The starting design, a 126-residue nanobody, sat against UPF0235 protein ENV95_02345, a bacterial protein, with its CDR1 and CDR3 loops along an exposed strand and part of CDR3 reaching a neighbouring helix. Binding was never measured, and all structures and effects described here were computed.

Target sequence: MKISVKIKPRSRENSIEKIDDFHFLIRVKEPPVLQRANQAMIKILSEYLGLPKSKIRIVSGHKSKNKTVEIE

Starting design: QVQLQESGGGLVMTGGSLRLSCAVSGRTSSLAIAAWFRQAPGKEREFVSGMTWASGSTYSADSVKDRFTISRDKTKNTVYLQMNSLKPEDTAVYYCAADLKYTDGDGSTESVYSYWGQGTQVTVSS

Co-folded model of the target and the binder:
């Protein structure tokens, strides 16, 4: 299953909002350095879905605020 | 954006059981978290038990964690609180709470929940 994520780095809080079944808004406190923000996004998505991080993969948009994420 | 309605409260003897229900309506497809809080007369409202909606992970206050169980039915959009081994100290108005945003942090904090029910009275007698 693929979802679209809009990420907001350097946010006041780490949070996730479901816009619809395929679109999510994720705020992370981490800076927009690729590795830090992306890792924080995967962590909160893992907690939200109750899935291990190994089932969550960024498939496009690694350097973009608009990412496509695959959920296995 | 969501409305919550509790039911199932009442009078019960010490040692008894009750199951509270909270019907959720509105934008239920985006529901992220739900919880139960309670307020005894003259006290501040306190956290009882909460859960993440999608994963079903639960967390409870230490005072109730062996006696109370939060659950949900995703098809009925209903949150439950099963209360066992009730004590007079459990006497309170019980509130259902929910939010459409999952925030990484202490889910026992009242301020993370934007939507609240009207409350249902639970009275535990000796």
């Amino acid at each position: 299953m693929k979802i679209s994520v809009k990420i907001k780095p350097r946010s006041r809080e780490n949070s996730i909002e479901k816009i619809d079944d395929f679109h999510f808004l994720i705020r992370v406190k981490e800076p927009p350095v690729l590795q830090r923000a992306n890792q924080a996004m995967i962590k909160i998505l893992s907690e939200y879905l109750g899935l291990p991080k190994s089932k969550i993969r960024i498939v496009s948009g690694h350097k973009s605020k608009n990412k496509t994420v695959e959920i296995e | 954006q969501v409305q919550l309605q509790e039911s199932g409260g009442g009078l019960v003897m010490t040692g008894g059981s009750l199951r509270l229900s909270c019907a959720v309506s509105g934008r239920t497809s985006s529901l992220a978290i739900a919880a139960w809080f309670r307020q005894a007369p003259g006290k501040e409202r306190e956290f009882v038990s909460g859960m993440t909606w999608a994963s079903g992970s639960t967390y409870s206050a230490d005072s109730v964690k062996d006696r109370f169980t939060i659950s949900r039915d995703k098809t009925k959009n209903t949150v439950y609180l099963q209360m066992n081994s009730l004590k007079p100290e459990d006497t309170a108005v019980y509130y259902c709470a929910a939010d459409l945003k999952y925030t990484d942090g202490d889910g026992s904090t009242e301020s993370v929940y934007s939507y609240w029910g009207q409350g249902t009275q639970v009275t535990v007698s000796s």

Numbering is sequential along each chain and follows no antibody scheme. In CDR1, binder S29 and S30 hydrogen-bonded to target K18. In CDR3, Y102 paired its backbone with target I16 and set its ring among target I16, I44, E47 and Y48, flanked by polar contacts from binder K101, T103 and D104. All substitutions were made in the binder, and each step was compared with the parent sequence, the best design up to that point.

Step 1 combined R27Q and T103N. R27 had grazed target K18 and I19, and T103 had rested against target E13. Predicted binding was much weaker, and the variant could not be placed with confidence. Either the lost charge or the lost branched side chain may have mattered.

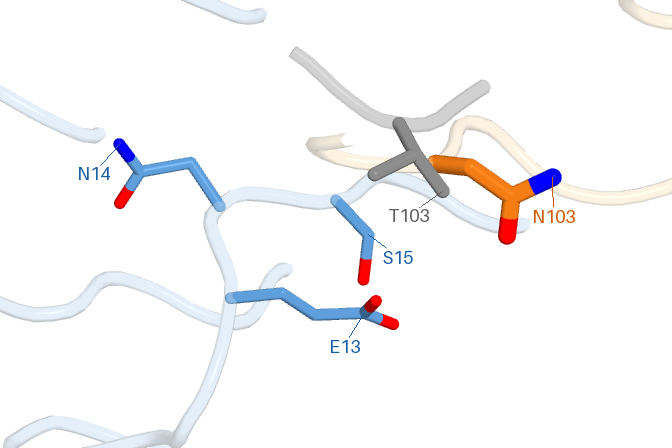
T103N near target E13, N14 and S15, overlaid on the parent's pose, with the old side chain gray, the new one orange and the target blue. Throughout, dashed lines are the polar contacts of just the one model drawn; the text follows the consensus of the predictions, so the two can differ.

Step 2 made S29N and L31R in CDR1, where S29 had a backbone hydrogen bond to target K18 and L31 brushed target Y48. The modelled interaction got far weaker, with no reliable binding geometry. A long, charged arginine may have fitted poorly in place of leucine, although it was not tested alone.

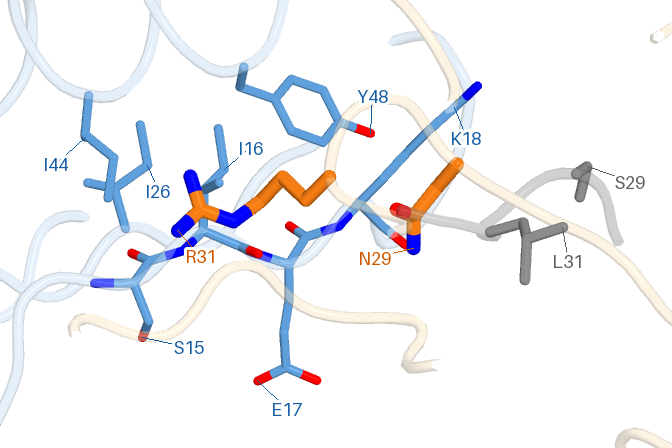
L31R and S29N overlaid on the parent's pose, with target I16, K18, I44 and Y48.

Step 3 brought together A32F, S55G and D104H. A32 had lightly touched target Y48, and S55, in CDR2, had skimmed target E47 to G50. D104 had a backbone hydrogen bond to target N14 and a salt bridge to target K43, while lying near the like-charged target E47. The predicted effect was strongly negative, leaving the pose uncertain. The lost salt bridge was one possible cause, and the bulk of phenylalanine another.

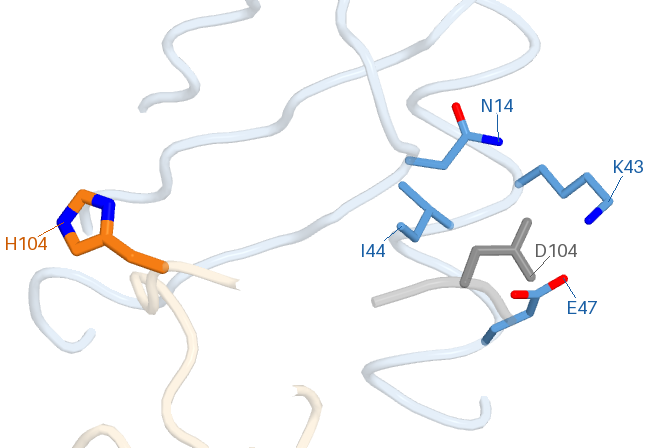
D104H overlaid on the parent's pose, with target N14, K43 and E47.

Step 4 tested Y102P alone. The tyrosine had bonded to the backbone of target I16, packed against target I16, I44, E47 and Y48, and hydrogen-bonded to E47. The substitution was predicted to diminish binding sharply, and no dependable pose emerged. Proline lacks both a backbone NH and an aromatic ring, so it probably disrupted strand pairing and packing together.

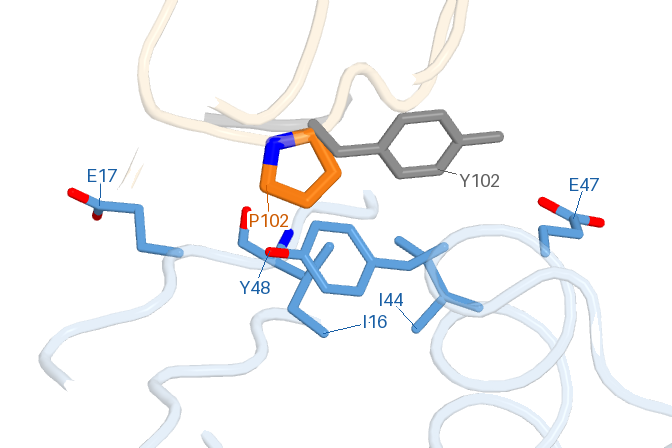
Y102P overlaid on the parent's pose, with target I16, I44, E47 and Y48.

In step 5, Y102T replaced the same tyrosine between the target's strand and helix. Predicted binding was far weaker, without a convincing placement. Threonine keeps the backbone NH and a hydroxyl, which suggested that the size and reach of the ring mattered in themselves.

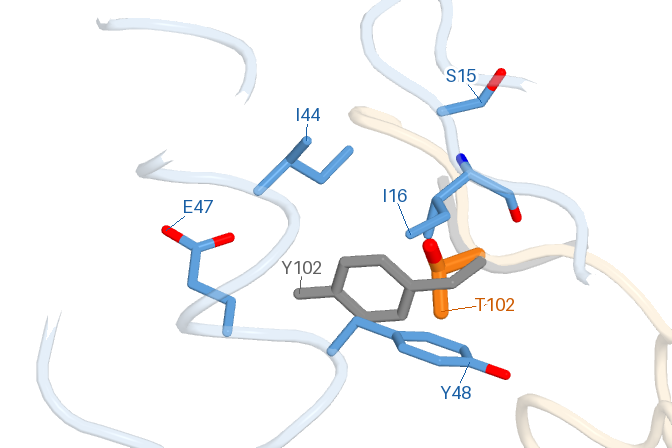
Y102T overlaid on the parent's pose, with target I16, I44 and Y48.

Step 6 joined S29D, L31N and Y102F, altering the residues that bonded to target K18, grazed target Y48 and lay between strand and helix, respectively. The predicted effect was large and negative, and the pose was unresolved. Phenylalanine retained the ring without its hydroxyl, but the accompanying CDR1 substitutions prevented any verdict on that group.

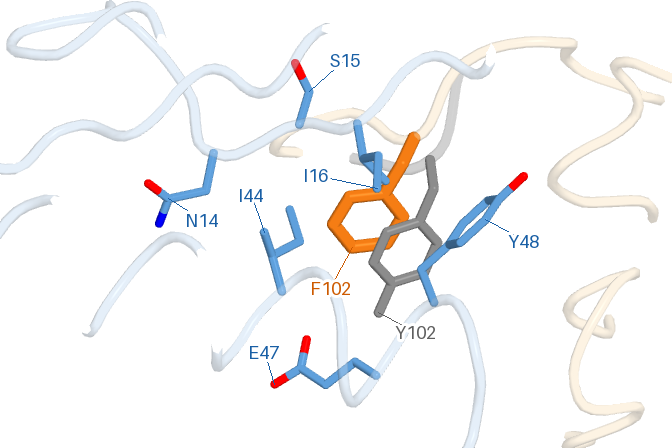
Y102F overlaid on the parent's pose, with target I16, I44, E47 and Y48.

Step 7 paired A32M, at the edge of target Y48, with T103E, where threonine had packed against target E13. The modelled interaction weakened greatly and had no well-defined geometry. The new glutamate may have been repelled by E13, or methionine may have been too large for the alanine's place.

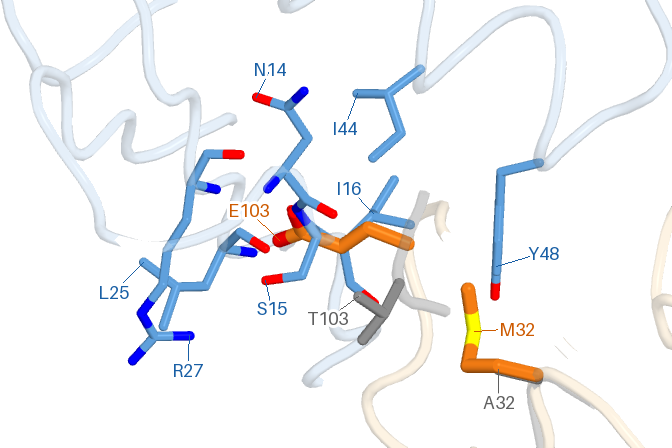
T103E and A32M overlaid on the parent's pose, with target N14, S15, I16 and Y48.

Step 8 introduced R27Y, S55W and K101T. R27 had been marginally in contact with target K18 and I19, and S55 with the end of the target helix. K101 had formed a salt bridge with target E13 and lain across target S15 and E17. Predicted binding fell steeply, with no trustworthy pose. Removing positive charges beside an acidic stretch was a plausible cause, as was crowding by tryptophan.

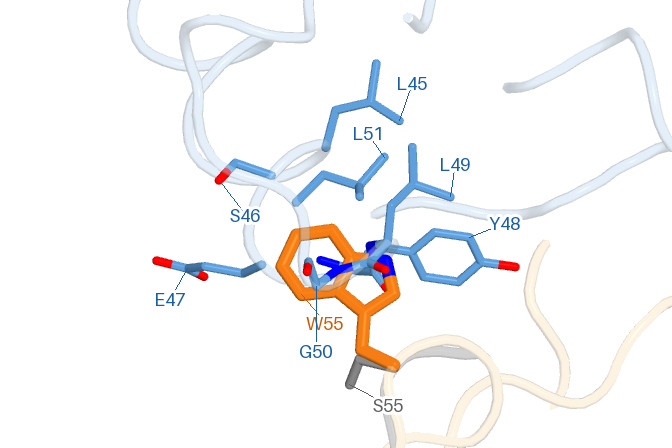
S55W overlaid on the parent's pose, with target E47, Y48, L49 and G50.

Step 9 made A54V in CDR2, where alanine had only just reached target Y48. The substitution was predicted to boost binding greatly, and the variant became the parent sequence. V54 packed against target Y48 and L49, although binder Y102 lost its packing on target I16. The added methyl groups probably covered a hydrophobic patch that alanine was too short to bury.

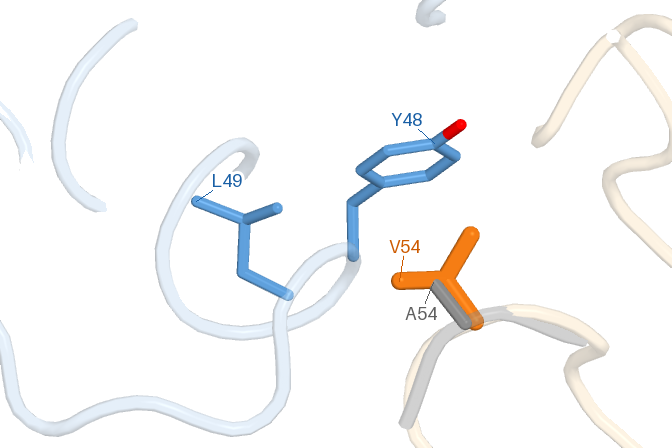
A54V beside target Y48 and L49.

Step 10 combined R27M and L31Y. In the new parent, R27 hydrogen-bonded to the backbone of target K18 and I19, while L31 still brushed target Y48. Predicted binding was much weaker, and the variant had no settled placement. Methionine cannot donate arginine's side-chain hydrogen bonds, and tyrosine may also have crowded the loop.

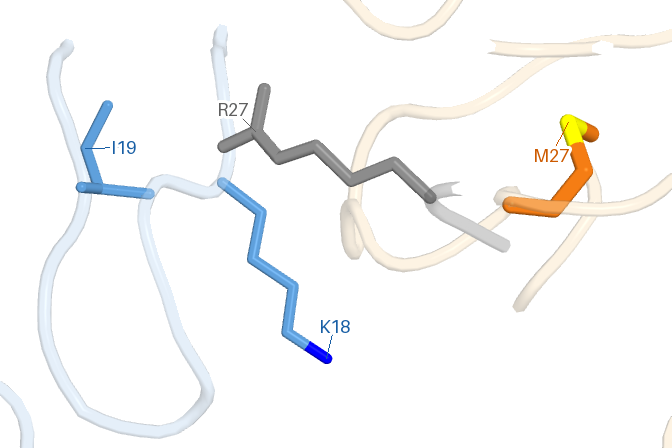
R27M overlaid on the parent's pose, with target K18 and I19.

Step 11 tested L100F at a CDR3 position in loose contact with target I16, E17 and K18. The predicted effect was negative. F100 gained no firm contact, and binder R27 and S29 lost their hydrogen bonds to the target strand. R27 instead formed a salt bridge with target E17, and Y102 regained packing on target I16. The larger ring appeared to have displaced CDR1, at a cost these gains did not cover.

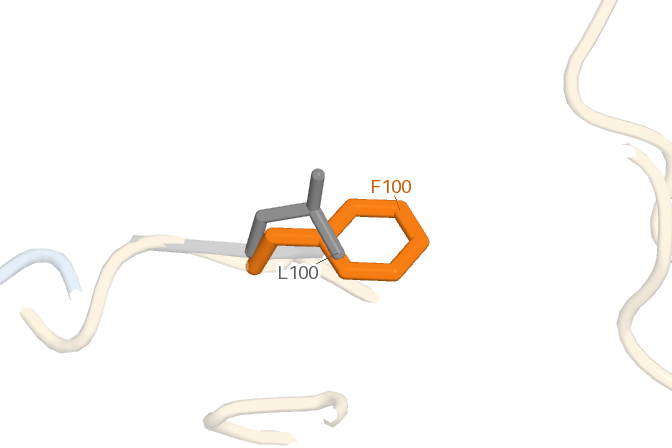
L100F, with no target residue near enough to be drawn.

Step 12 made T52I in CDR2 and S111T in CDR3, where neither original residue had steadily touched the target. The modelled interaction got stronger, and both substitutions were carried forward. I52 packed against target Y48, Y102 recovered its packing on target I16, and T111 made no lasting contact. Extra hydrophobic cover of Y48 was the likelier explanation, though T52I was not isolated.

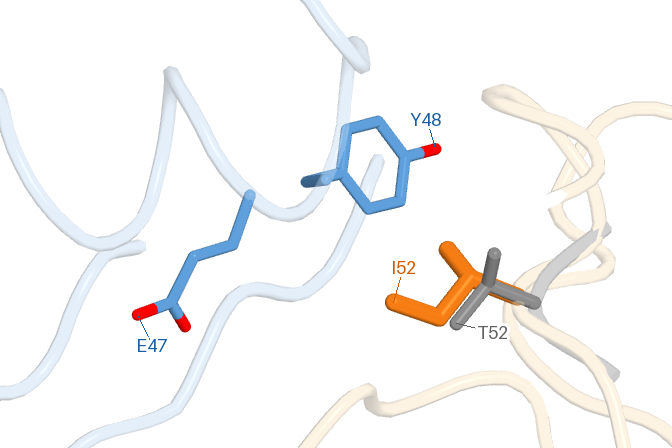
T52I beside target E47 and Y48.

In step 13, L31V shortened the leucine that grazed target Y48. Predicted binding was essentially unchanged, and the parent sequence was kept. V31 had no steady target contact, suggesting that the leucine's light touch had contributed little and that a smaller aliphatic residue was tolerated.

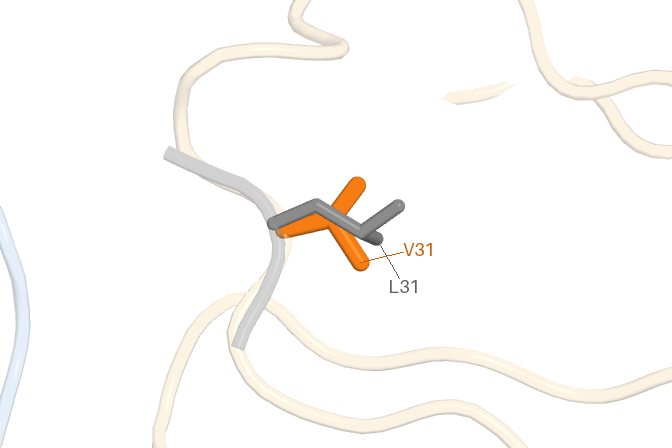
L31V, with no target residue within drawing range.

Step 14 applied Y102T to the current parent, whose tyrosine still paired with target I16 and packed against target I16, I44, E47 and Y48. The predicted effect was strongly negative, with no credible pose. The added CDR2 packing evidently could not compensate for the missing ring.

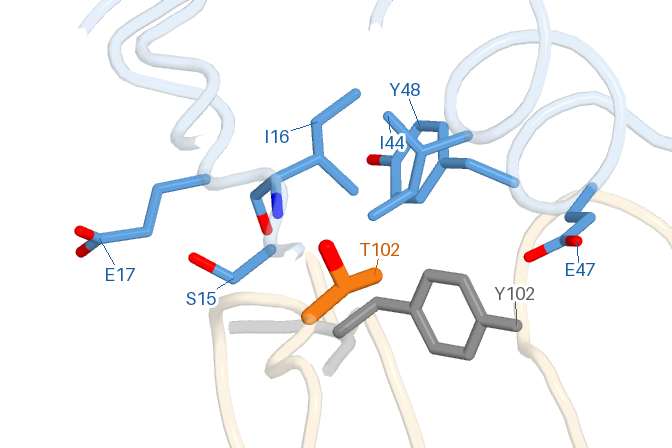
Y102T overlaid on the parent's pose, with target I16, I44, E47 and Y48.

Step 15 combined S30A and I33L in CDR1 with G107R in CDR3. S30 had hydrogen-bonded to the backbone of target K18, whereas I33 and G107 had no steady target contact. The set was predicted to boost binding and became the parent sequence. A30 only grazed K18, and neither L33 nor R107 engaged the target. Binder T103 gave up its packing on target E13 and bonded to the backbone of target N14, while D104 lost its backbone pairing with N14. These contacts did not explain the gain or single out a substitution.

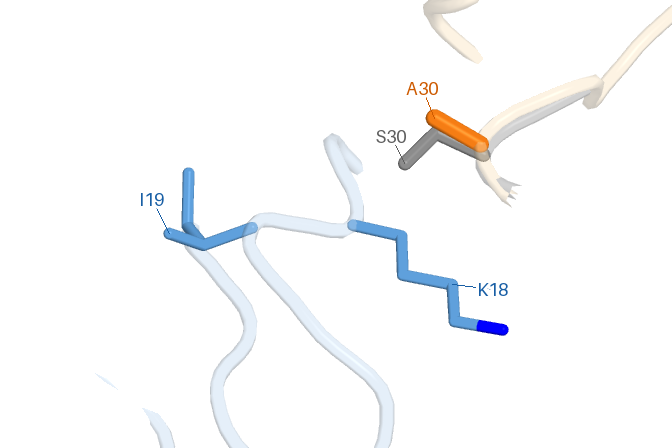
S30A beside target K18 and I19.

Step 16 made S55T, where serine had skimmed target E47 to G50. The predicted effect was neutral, and the substitution was not retained. T55 packed against target L49, but this contact at the rim of the patch apparently added little.

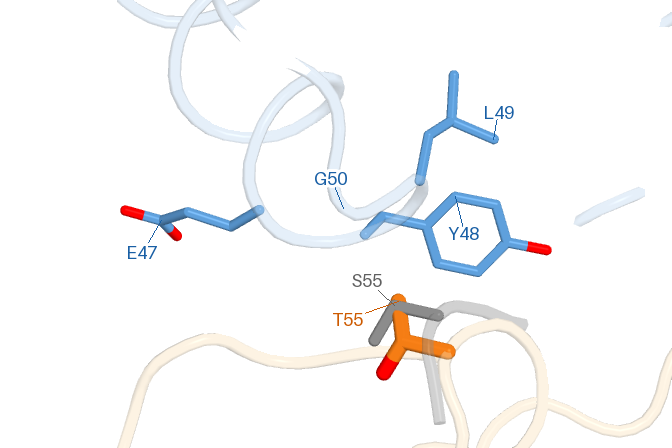
S55T beside target E47, Y48, L49 and G50.

Step 17 paired R27S with I52L. R27 had bonded to the backbone of target K18 and I19, and I52 had packed against target Y48. The modelled interaction got weaker. S27 no longer held the target, L52 merely brushed target E47, and binder T103 lost its bond to target N14. Serine was probably too short and leucine differently shaped, but their shares could not be separated.

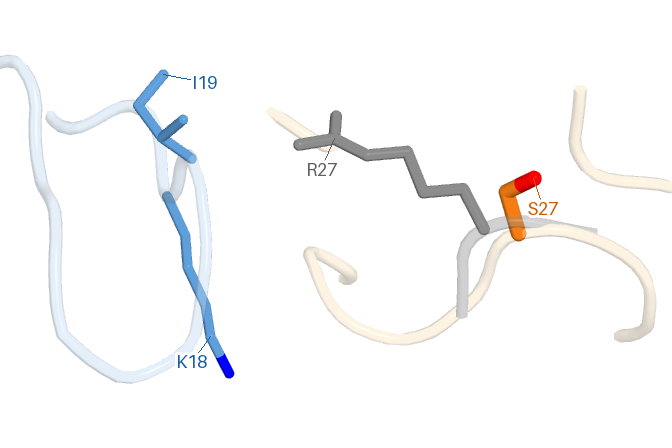
R27S beside target K18 and I19.

Step 18 tested K101S, replacing the lysine that formed a salt bridge with target E13 and lay across target S15 and E17. The substitution was predicted to diminish binding. S101 made only glancing contact with target I16 and E17, so both the charge and the length of lysine had probably been useful.

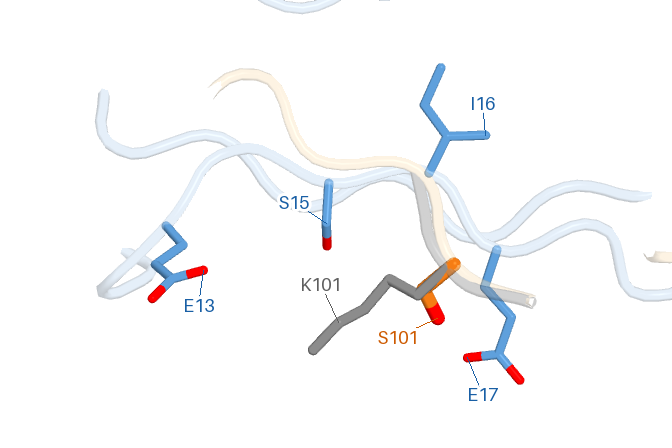
K101S with target E13, S15, I16 and E17.

Step 19 introduced S55K, L100Y and Y102L. S55 had lightly touched the end of the target helix, and L100 the target strand. Y102 had paired with target I16 and packed against target I16, I44 and Y48. Predicted binding was far weaker. K55 packed against target G50, Y100 remained loosely engaged, and L102 kept the backbone bond but no longer packed on target I44. Binder R27 and S29 lost their strand hydrogen bonds, with R27 turning to target E17, as in step 11. An aromatic residue at 100 may again have displaced CDR1, compounding the loss of the ring at 102.

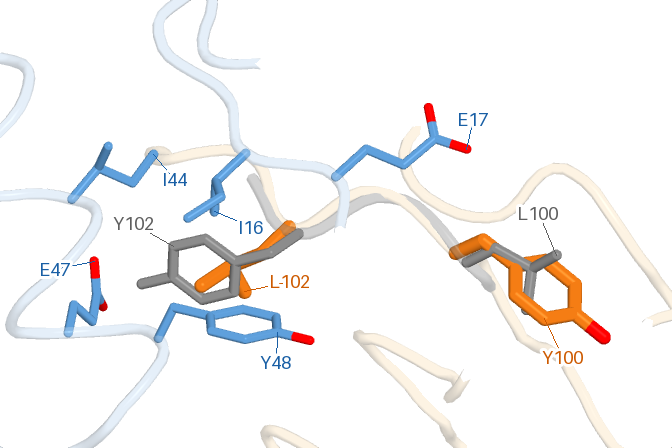
Y102L and L100Y with target I16, E17, I44, E47 and Y48.

The best design overall came from step 15 and carried S30A, I33L, T52I, A54V, G107R and S111T. Its interface was modelled with confidence, and its predicted binding was much stronger than that of the starting design.

Final design: QVQLQESGGGLVMTGGSLRLSCAVSGRTSALALAAWFRQAPGKEREFVSGMIWVSGSTYSADSVKDRFTISRDKTKNTVYLQMNSLKPEDTAVYYCAADLKYTDGDRSTETVYSYWGQGTQVTVSS

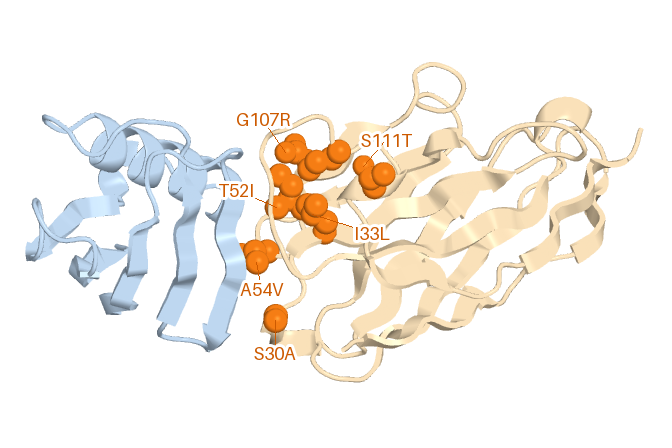
The whole final complex, with the target pale blue, the binder pale orange and side chains that differ from the start as orange spheres.

The predictions favored a binder that followed the target strand with polar contacts while covering the neighbouring helix with hydrophobic side chains. Binder Y102 linked the two, pairing with target I16 and packing against target I16, I44 and Y48. In CDR2, branched aliphatic residues suited target Y48 and L49, with the clearest evidence for V54 and less direct support for I52. Along the strand, the favored arrangement had K101 reaching target E13, R27 and S29 bonding to the backbone around target K18, and T103 and D104 holding target N14. Valine at binder position 31 and threonine at 55 were tolerated without predicted benefit. The predictions argued against small residues or proline at 102, aromatic residues at 100, and loss of the long, positively charged side chains at 101 and, less certainly, 27.